# Substitutions in a nanobody against a Pseudoalteromonas cupin

Target, a Pseudoalteromonas cupin: MGSVQHATFKGLAITPLYKDDFEDVSLLHFKAGANMQISASGGAELLVLEGDVSEQSDVLVKHSWLRLPINSELNITAGKHGAKVWLKLGHLTDVNKQIERVQNA

Starting nanobody (VHH): QVQLVESGGGLVQAGGSLRLSCGASGTTISDYSMGWYRQASGKQRELVASIDTFGDTDYADSVKGRFTISRDNAKNTVYLQMNSLKPEDTAVYYCKATTLGNRGLHDYWGQGTQVTVSS

Modelled complex:
Amino acid sequence: MGSVQHATFKGLAITPLYKDDFEDVSLLHFKAGANMQISASGGAELLVLEGDVSEQSDVLVKHSWLRLPINSELNITAGKHGAKVWLKLGHLTDVNKQIERVQNA
Amino acid sequence: QVQLVESGGGLVQAGGSLRLSCGASGTTISDYSMGWYRQASGKQRELVASIDTFGDTDYADSVKGRFTISRDNAKNTVYLQMNSLKPEDTAVYYCKATTLGNRGLHDYWGQGTQVTVSS
């Protein structure tokens, strides 16, 4: 049984862009060195818009993108100039149910 | 139990001003991105103004220069100063708080406060 935590990430500002029953999309602004660790249980897609982030041993610079499958963990740290990233979560959880709901809407 | 309660709405003549307040309980808003949304009768709810945890703001084009969002973390309150009001600003105004948890975005909404601008 998983619980939703409402803890915030230090040094991180969030601009929510879109949310429905299937996915979240947000714009994230990291101060230098800020870390975010979040479950990508429904998959994740991240695009670096400004600055850079480190994911594990990889550095993702402006215009880099990262896609993670379901049941992944996303752990990134902004570089010395901070970062701005676009983040989508949850979009892979049940593609067939998403297609059916769109057709019936 | 997070609750958001809007206040300050009412009837005002065109060209007038109102200040909306959104008081929060059950949490500390300093950790949330805060926003004001509005919904006019028969229309979709739209973002009016937002302020993030860094204090950076954004505004809908239709309200730029007339509305100002601000936050007072010590009072756990977010404000929307609305100047030079027009009849098209008539709507129910909602406060929203958003944070990113370990499983995605979490939104909380207030119940809304009516703003009516007469011509």
């Amino acid at each position: 049984m998983g619980s939703v935590q409402h803890a915030t990430f230090k040094g991180l500002a969030i601009t929510p862009l879109y949310k429905d029953d299937f996915e979240d999309v947000s714009l994230l602004h990291f101060k230098a060195g800020a870390n975010m660790q979040i479950s990508a249980s429904g998959g994740a897609e991240l695009l670096v818009l400004e600055g850079d982030v480190s994911e594990q041993s990889d550095v993702l610079v402006k215009h880099s993108w990262l896609r993670l499958p379901i049941n992944s963990e996303l752990n990134i740290t902004a570089g010395k100039h901070g970062a701005k990233v676009w983040l989508k979560l949850g979009h892979l959880t049940d593609v067939n149910k998403q297609i059916e709901r769109v057709q019936n809407a | 139990q997070v609750q958001l309660v809007e206040s300050g709405g009412g009837l005002v003549q065109a060209g007038g001003s109102l200040r909306l307040s959104c008081g929060a309980s059950g949490t500390t808003i300093s950790d949330y991105s805060m926003g004001w949304y509005r919904q006019a009768s028969g229309k979709q709810r739209e973002l009016v103004a937002s302020i993030d945890t860094f204090g950076d703001t954004d505004y809908a084009d239709s309200v730029k220069g007339r509305f100002t969002i601000s936050r007072d973390n010590a009072k756990n309150t977010v404000y929307l100063q609305m100047n030079s009001l027009k009849p098209e600003d008539t709507a129910v105004y909602y406060c929203k708080a958003t944070t990113l948890g370990n499983r995605g975005l979490h939104d909380y909404w207030g119940q809304g406060t009516q703003v009516t601008v007469s011509s």

The site lies on target strands around L12 to P16 and D24 to H29, plus nearby loops. All three nanobody CDRs touch it. Numbering is sequential along each chain, not by an antibody scheme.

Structures and binding effects here are model predictions, so experiments might show otherwise. Each step modifies the working design, the best so far, and is compared with it.

## Step 1: L105F/Y108K

Is L105F/Y108K a stronger or weaker binder than the start?

Prediction: Weaker. In CDR3, L105 packs against target P16, D24 and S26, while Y108 hydrogen-bonds to target H6. The variant cannot be placed reliably, so neither substitution can be singled out.

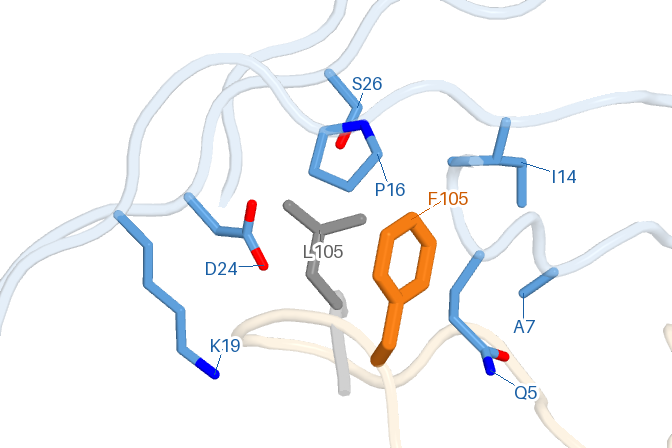
L105F near target P16, D24 and S26, with the old side chain gray, the new orange and target residues blue. Dashes in these pictures mark polar contacts in a single prediction; the text follows the consensus of the predictions, so the two can differ.

## Step 2: T53L/F54Y/D107W

Is T53L/F54Y/D107W predicted to bind better?

Prediction: No, worse. In CDR2, T53 hydrogen-bonds to the target's L12 backbone and F54 rests against target G11, L12, A13, H29 and K31; CDR3's D107 has no lasting contact. Leucine lacks threonine's hydroxyl, which may matter, but the new binding mode is uncertain.

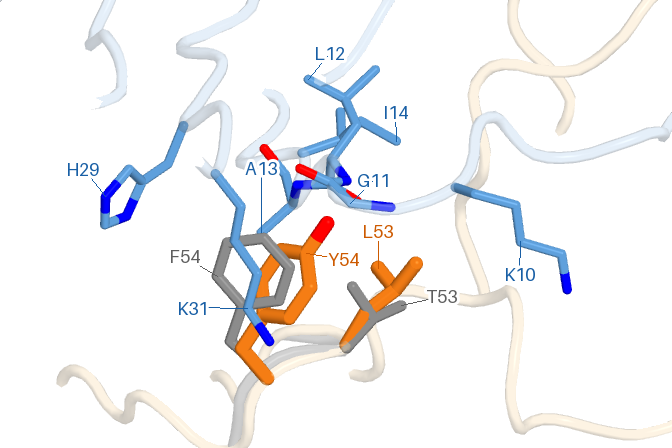
T53L/F54Y overlaid on the earlier pose, near target L12, A13 and H29.

## Step 3: D31Q/F54S

Could D31Q/F54S weaken the interaction?

Prediction: Yes, it likely does. CDR1's D31 originally touches target T8. No dependable pose emerges, though serine plausibly leaves bare the surface that F54 covers.

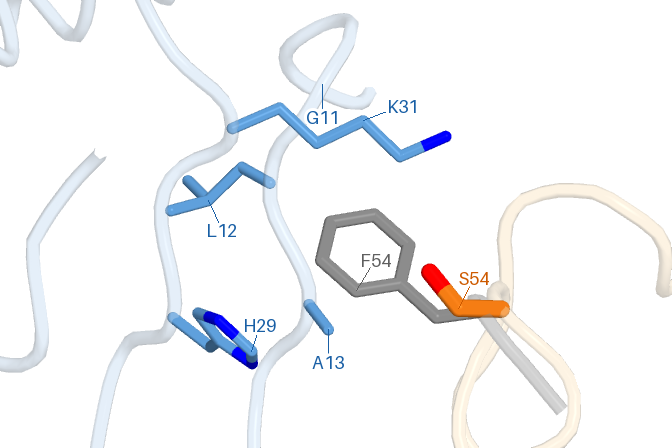
F54S overlaid on the earlier pose, near target A13, H29 and K31.

## Step 4: N102K/R103K

With N102K/R103K, does the binder hold on any differently?

Prediction: Yes, it loses hold. In CDR3, N102 pairs backbone to backbone with target S39, and R103 only grazes the target. The variant's position is unresolved, and the old contacts do not explain the loss.

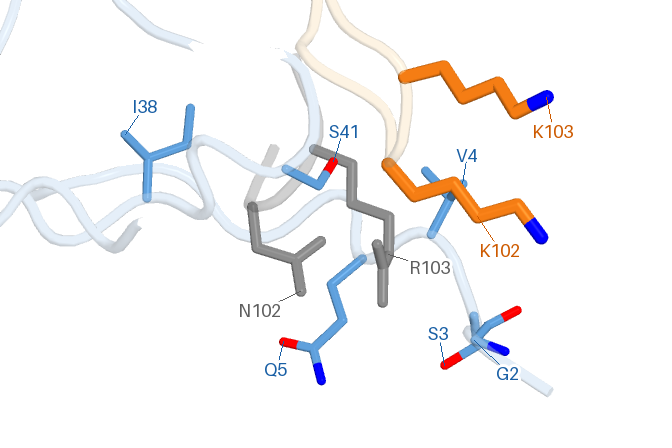
N102K/R103K overlaid on the earlier pose, near target Q5 and I38.

## Step 5: S33T/L100F

Is S33T/L100F a stronger or weaker binder than the working design?

Prediction: Much stronger. CDR1's T33 keeps serine's hydrogen bond to the target's I14 backbone. CDR3's F100 retains leucine's contacts with target F9, I14, L28 and I38, and also reaches M36, L87 and L89. The ring probably fills this hydrophobic pocket better, although T33 may contribute. Both substitutions carry forward.

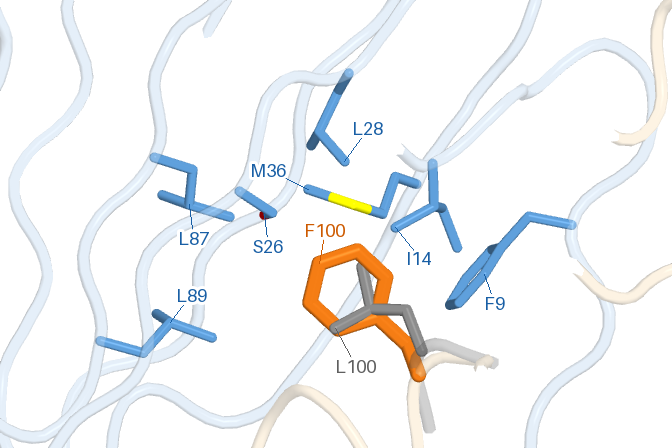
L100F among target F9, I14, L28, M36, L87 and L89.

## Step 6: T33M/L105K

Is T33M/L105K predicted to be the better binder?

Prediction: No, far worse. Methionine lacks a hydroxyl to bond with the target's I14 backbone, and lysine puts a charge where leucine packs against target P16. With no trustworthy pose, this step cannot separate their effects.

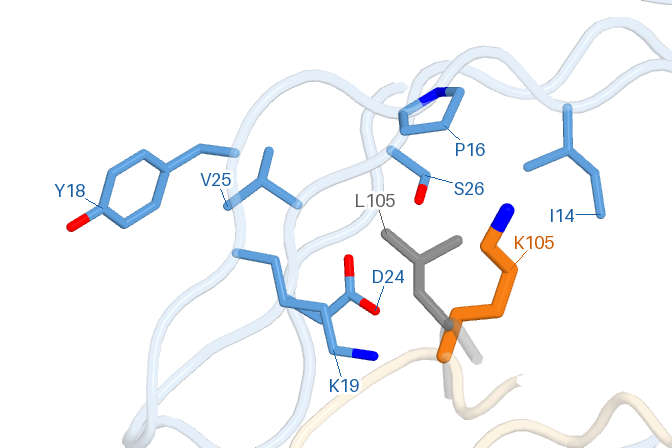
L105K near target P16, K19, D24 and S26.

## Step 7: T53S/N102Q

Could T53S/N102Q weaken the interaction?

Prediction: Unlikely; it should strengthen it. S53 preserves the hydrogen bond to the target's L12 backbone. The longer Q102 bonds to the backbone of target Q37 and S39 and packs against I38. Binder D31 also gains a salt bridge with target K10. Any of these may help, and both substitutions are kept.

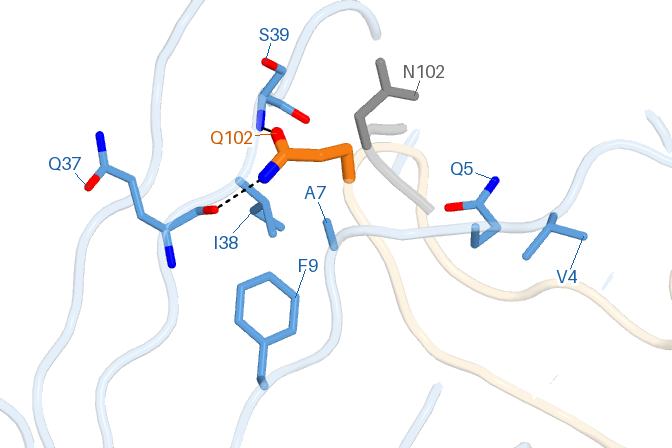
N102Q beside target Q37, I38 and S39.

## Step 8: T33M/G101D

With T33M/G101D, does the binder's hold change?

Prediction: Yes, it loosens. M33 packs against target I14 and P16 but forfeits the backbone hydrogen bond. CDR3's D101, like glycine, only brushes the target, while binder Q102 loses its bond to target S39. Both T33M variants fare worse, suggesting that packing cannot replace the hydroxyl.

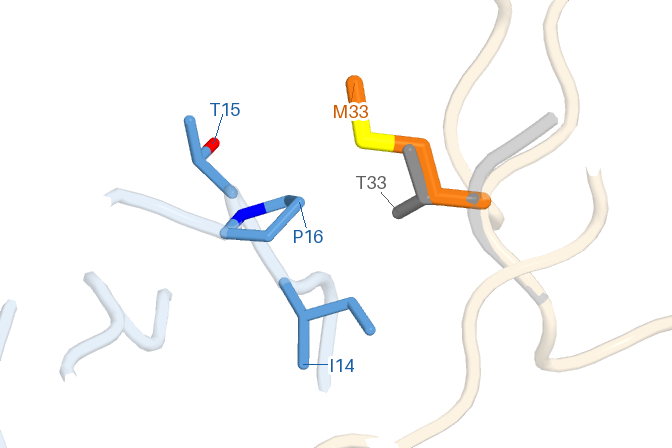
T33M beside target I14, T15 and P16.

## Step 9: G101D/R103D/L105K

Is G101D/R103D/L105K a stronger or weaker binder than the working design?

Prediction: Stronger. K105 trades leucine's contact with target P16 and backbone bonds to K19 and D24 for a salt bridge with D24 and a hydrogen bond to S26. D101 now packs against target H6, while D103 remains peripheral. Binder Q102 gives up its step 7 hydrogen bonds and settles against H6.

Charge pairing plausibly helps, but the credit is shared. All three substitutions carry forward. The gain with K105 and D101 here casts further suspicion on T33M in steps 6 and 8.

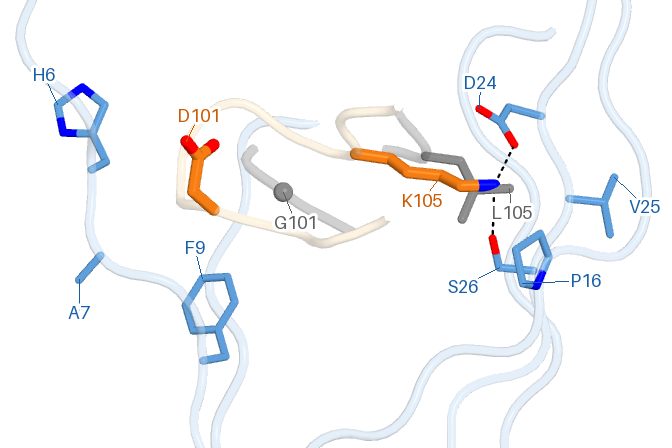
G101D/L105K near target H6, D24 and S26.

## Step 10: D31P/T99V

Is D31P/T99V predicted to bind better?

Prediction: No, far worse. P31 still touches target T8 but loses aspartate's hydrogen bond to it and the salt bridge with target K10. CDR3's V99 packs against T8 as threonine does. The lost polar contacts are the likeliest cause, though proline may also distort CDR1.

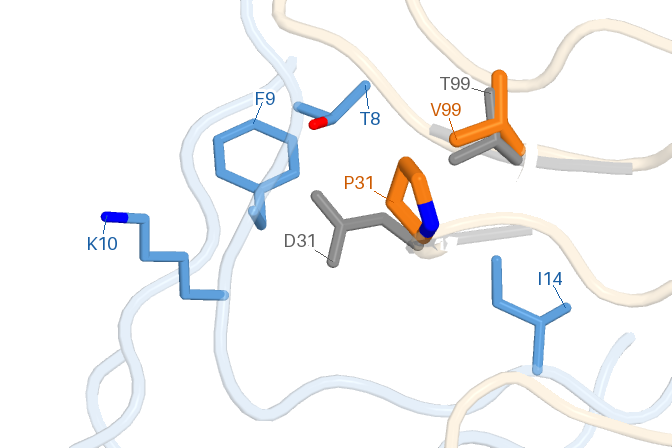
D31P/T99V near target T8 and K10.

## Step 11: Y32R/S53R

Could Y32R/S53R weaken the interaction?

Prediction: Yes, likely by a wide margin. Arginines replace CDR1's Y32, which leans on target T8, and S53, which bonds to the target's L12 backbone. The pose becomes uncertain; crowding or repulsion from target K10 and K31 is possible.

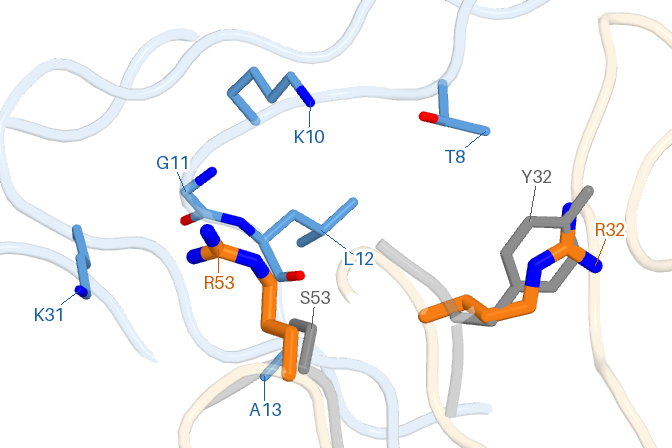
Y32R/S53R overlaid on the earlier pose, near target T8, K10 and L12.

## Step 12: D52R/F54W/D103R

With D52R/F54W/D103R, does the binder hold on differently?

Prediction: Yes, it loses much of its hold. CDR2's D52 and F54 both pack against target A13, where larger side chains may not fit. D103R restores the starting residue at a marginal contact. No reliable pose is available to test the crowding explanation.

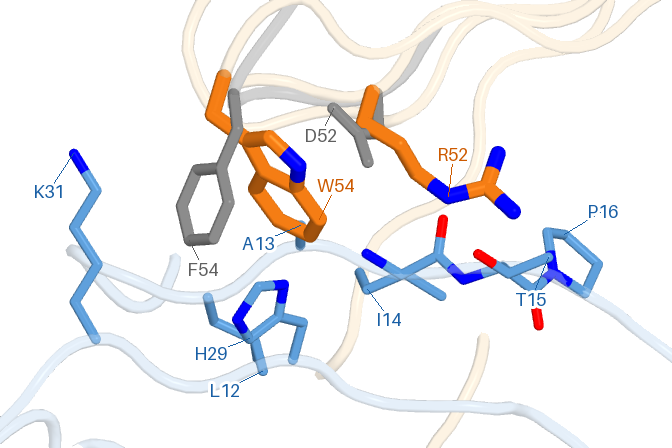
D52R/F54W overlaid on the earlier pose, near target A13, P16 and H29.

## Step 13: F54Y/D107E

Is F54Y/D107E a stronger or weaker binder than the working design?

Prediction: Weaker. Y54 keeps phenylalanine's packing and adds hydrogen bonds to the backbone of target G11, H29 and K31. E107 loses the salt bridge that D107 now makes with target K19, yet stays near the like-charged target D24. That loss, or the cost of burying tyrosine's hydroxyl, may outweigh the new bonds.

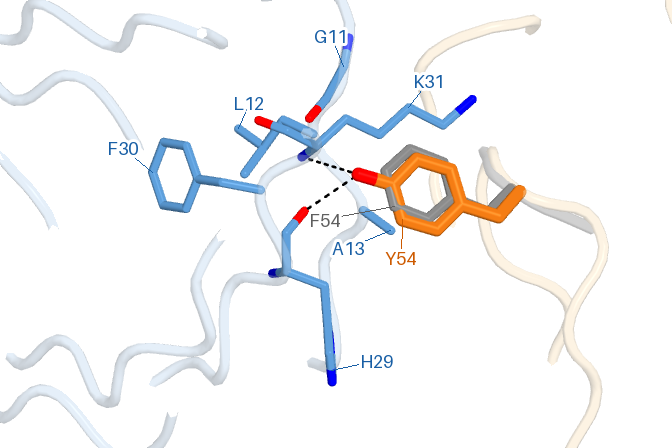
F54Y beside target G11, H29 and K31.

## Step 14: S53R/F54I

Is S53R/F54I predicted to be the better binder?

Prediction: No, far worse. The pair removes the hydroxyl facing the target's L12 backbone and the flat ring beside it. Branched isoleucine may fit poorly, but the pose is undetermined, and S53R also accompanies the large loss in step 11.

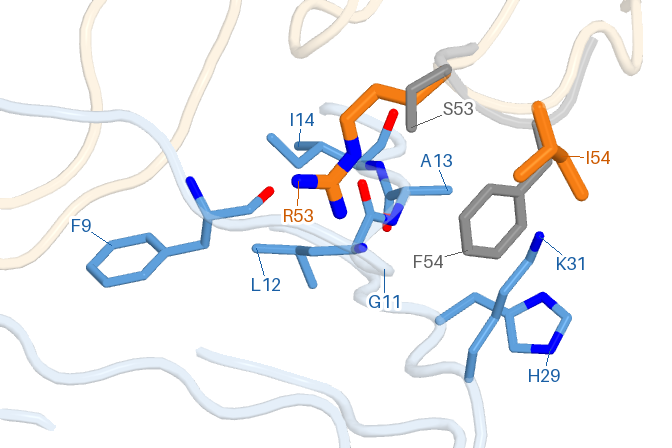
S53R/F54I overlaid on the earlier pose, near target L12, A13 and H29.

## Step 15: Y32A/D101F

Could Y32A/D101F weaken the interaction?

Prediction: Unlikely; it should stay similar. A32 gives up tyrosine's contact with target T8, while F101 keeps touching target H6 and reaches T8. Binder T99 and Q102 lose some packing. Either these positions are tolerant or the effects cancel, and the working design stands.

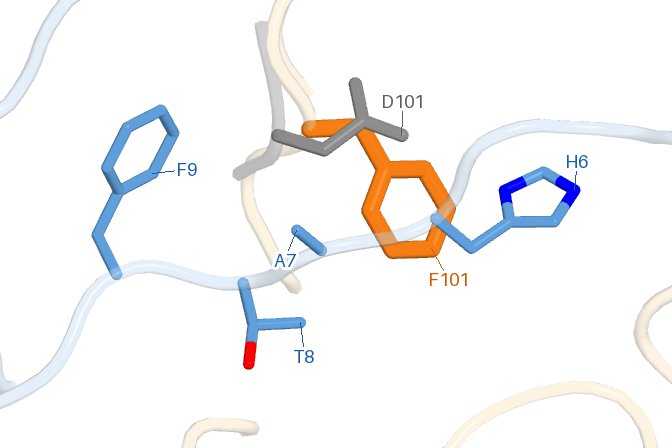
D101F near target H6 and T8.

## Step 16: F54S/T98W

With F54S/T98W, does the binder's hold change?

Prediction: Yes, it loosens greatly. Serine again removes the ring at 54, and tryptophan adds bulk where CDR3's T98 meets target P16. Either could be disruptive, and the variant has no convincing pose.

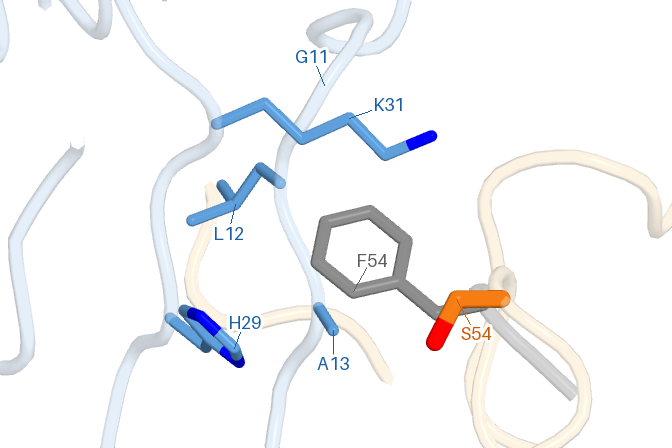
F54S overlaid on the earlier pose, near target G11, A13 and H29.

## The resulting design

The best design comes from step 9 and carries S33T/T53S/L100F/G101D/N102Q/R103D/L105K. It is predicted to bind far better than the start, with a confidently modelled interface.

Final sequence: QVQLVESGGGLVQAGGSLRLSCGASGTTISDYTMGWYRQASGKQRELVASIDSFGDTDYADSVKGRFTISRDNAKNTVYLQMNSLKPEDTAVYYCKATTFDQDGKHDYWGQGTQVTVSS

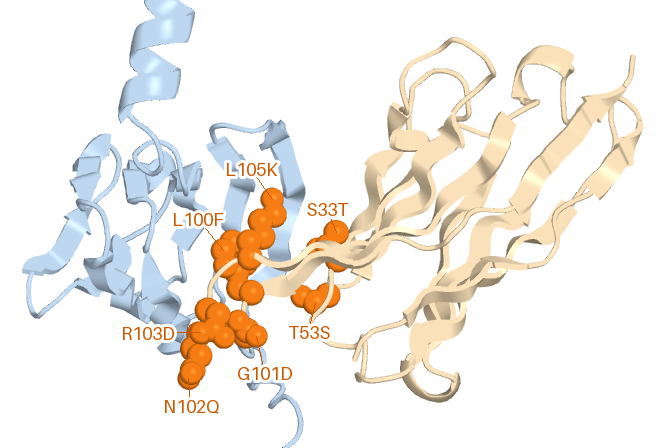
The final complex, with the target pale blue, the binder pale orange and side chains differing from the start as orange spheres.

## What this target wants

The predictions favor an aromatic anchor at binder position 100, in the hydrophobic pocket lined by target F9, I14, L28, M36, L87 and L89. They also favor phenylalanine at 54, since every variant replacing it fares worse. Small hydroxyl side chains at 33 and 53 suit the target's exposed I14 and L12 backbone.

Around that core, the models favor complementary charges: binder D31 with target K10, binder K105 with target D24, and binder D107 with target K19. Binder Q102 bridges target H6 and S39, while positions 32 and 101 appear more forgiving.

The predictions argue against proline at 31, methionine at 33, and bulky residues at 52, 53 or 98. Because the substitutions always come in combinations, these preferences remain inferences.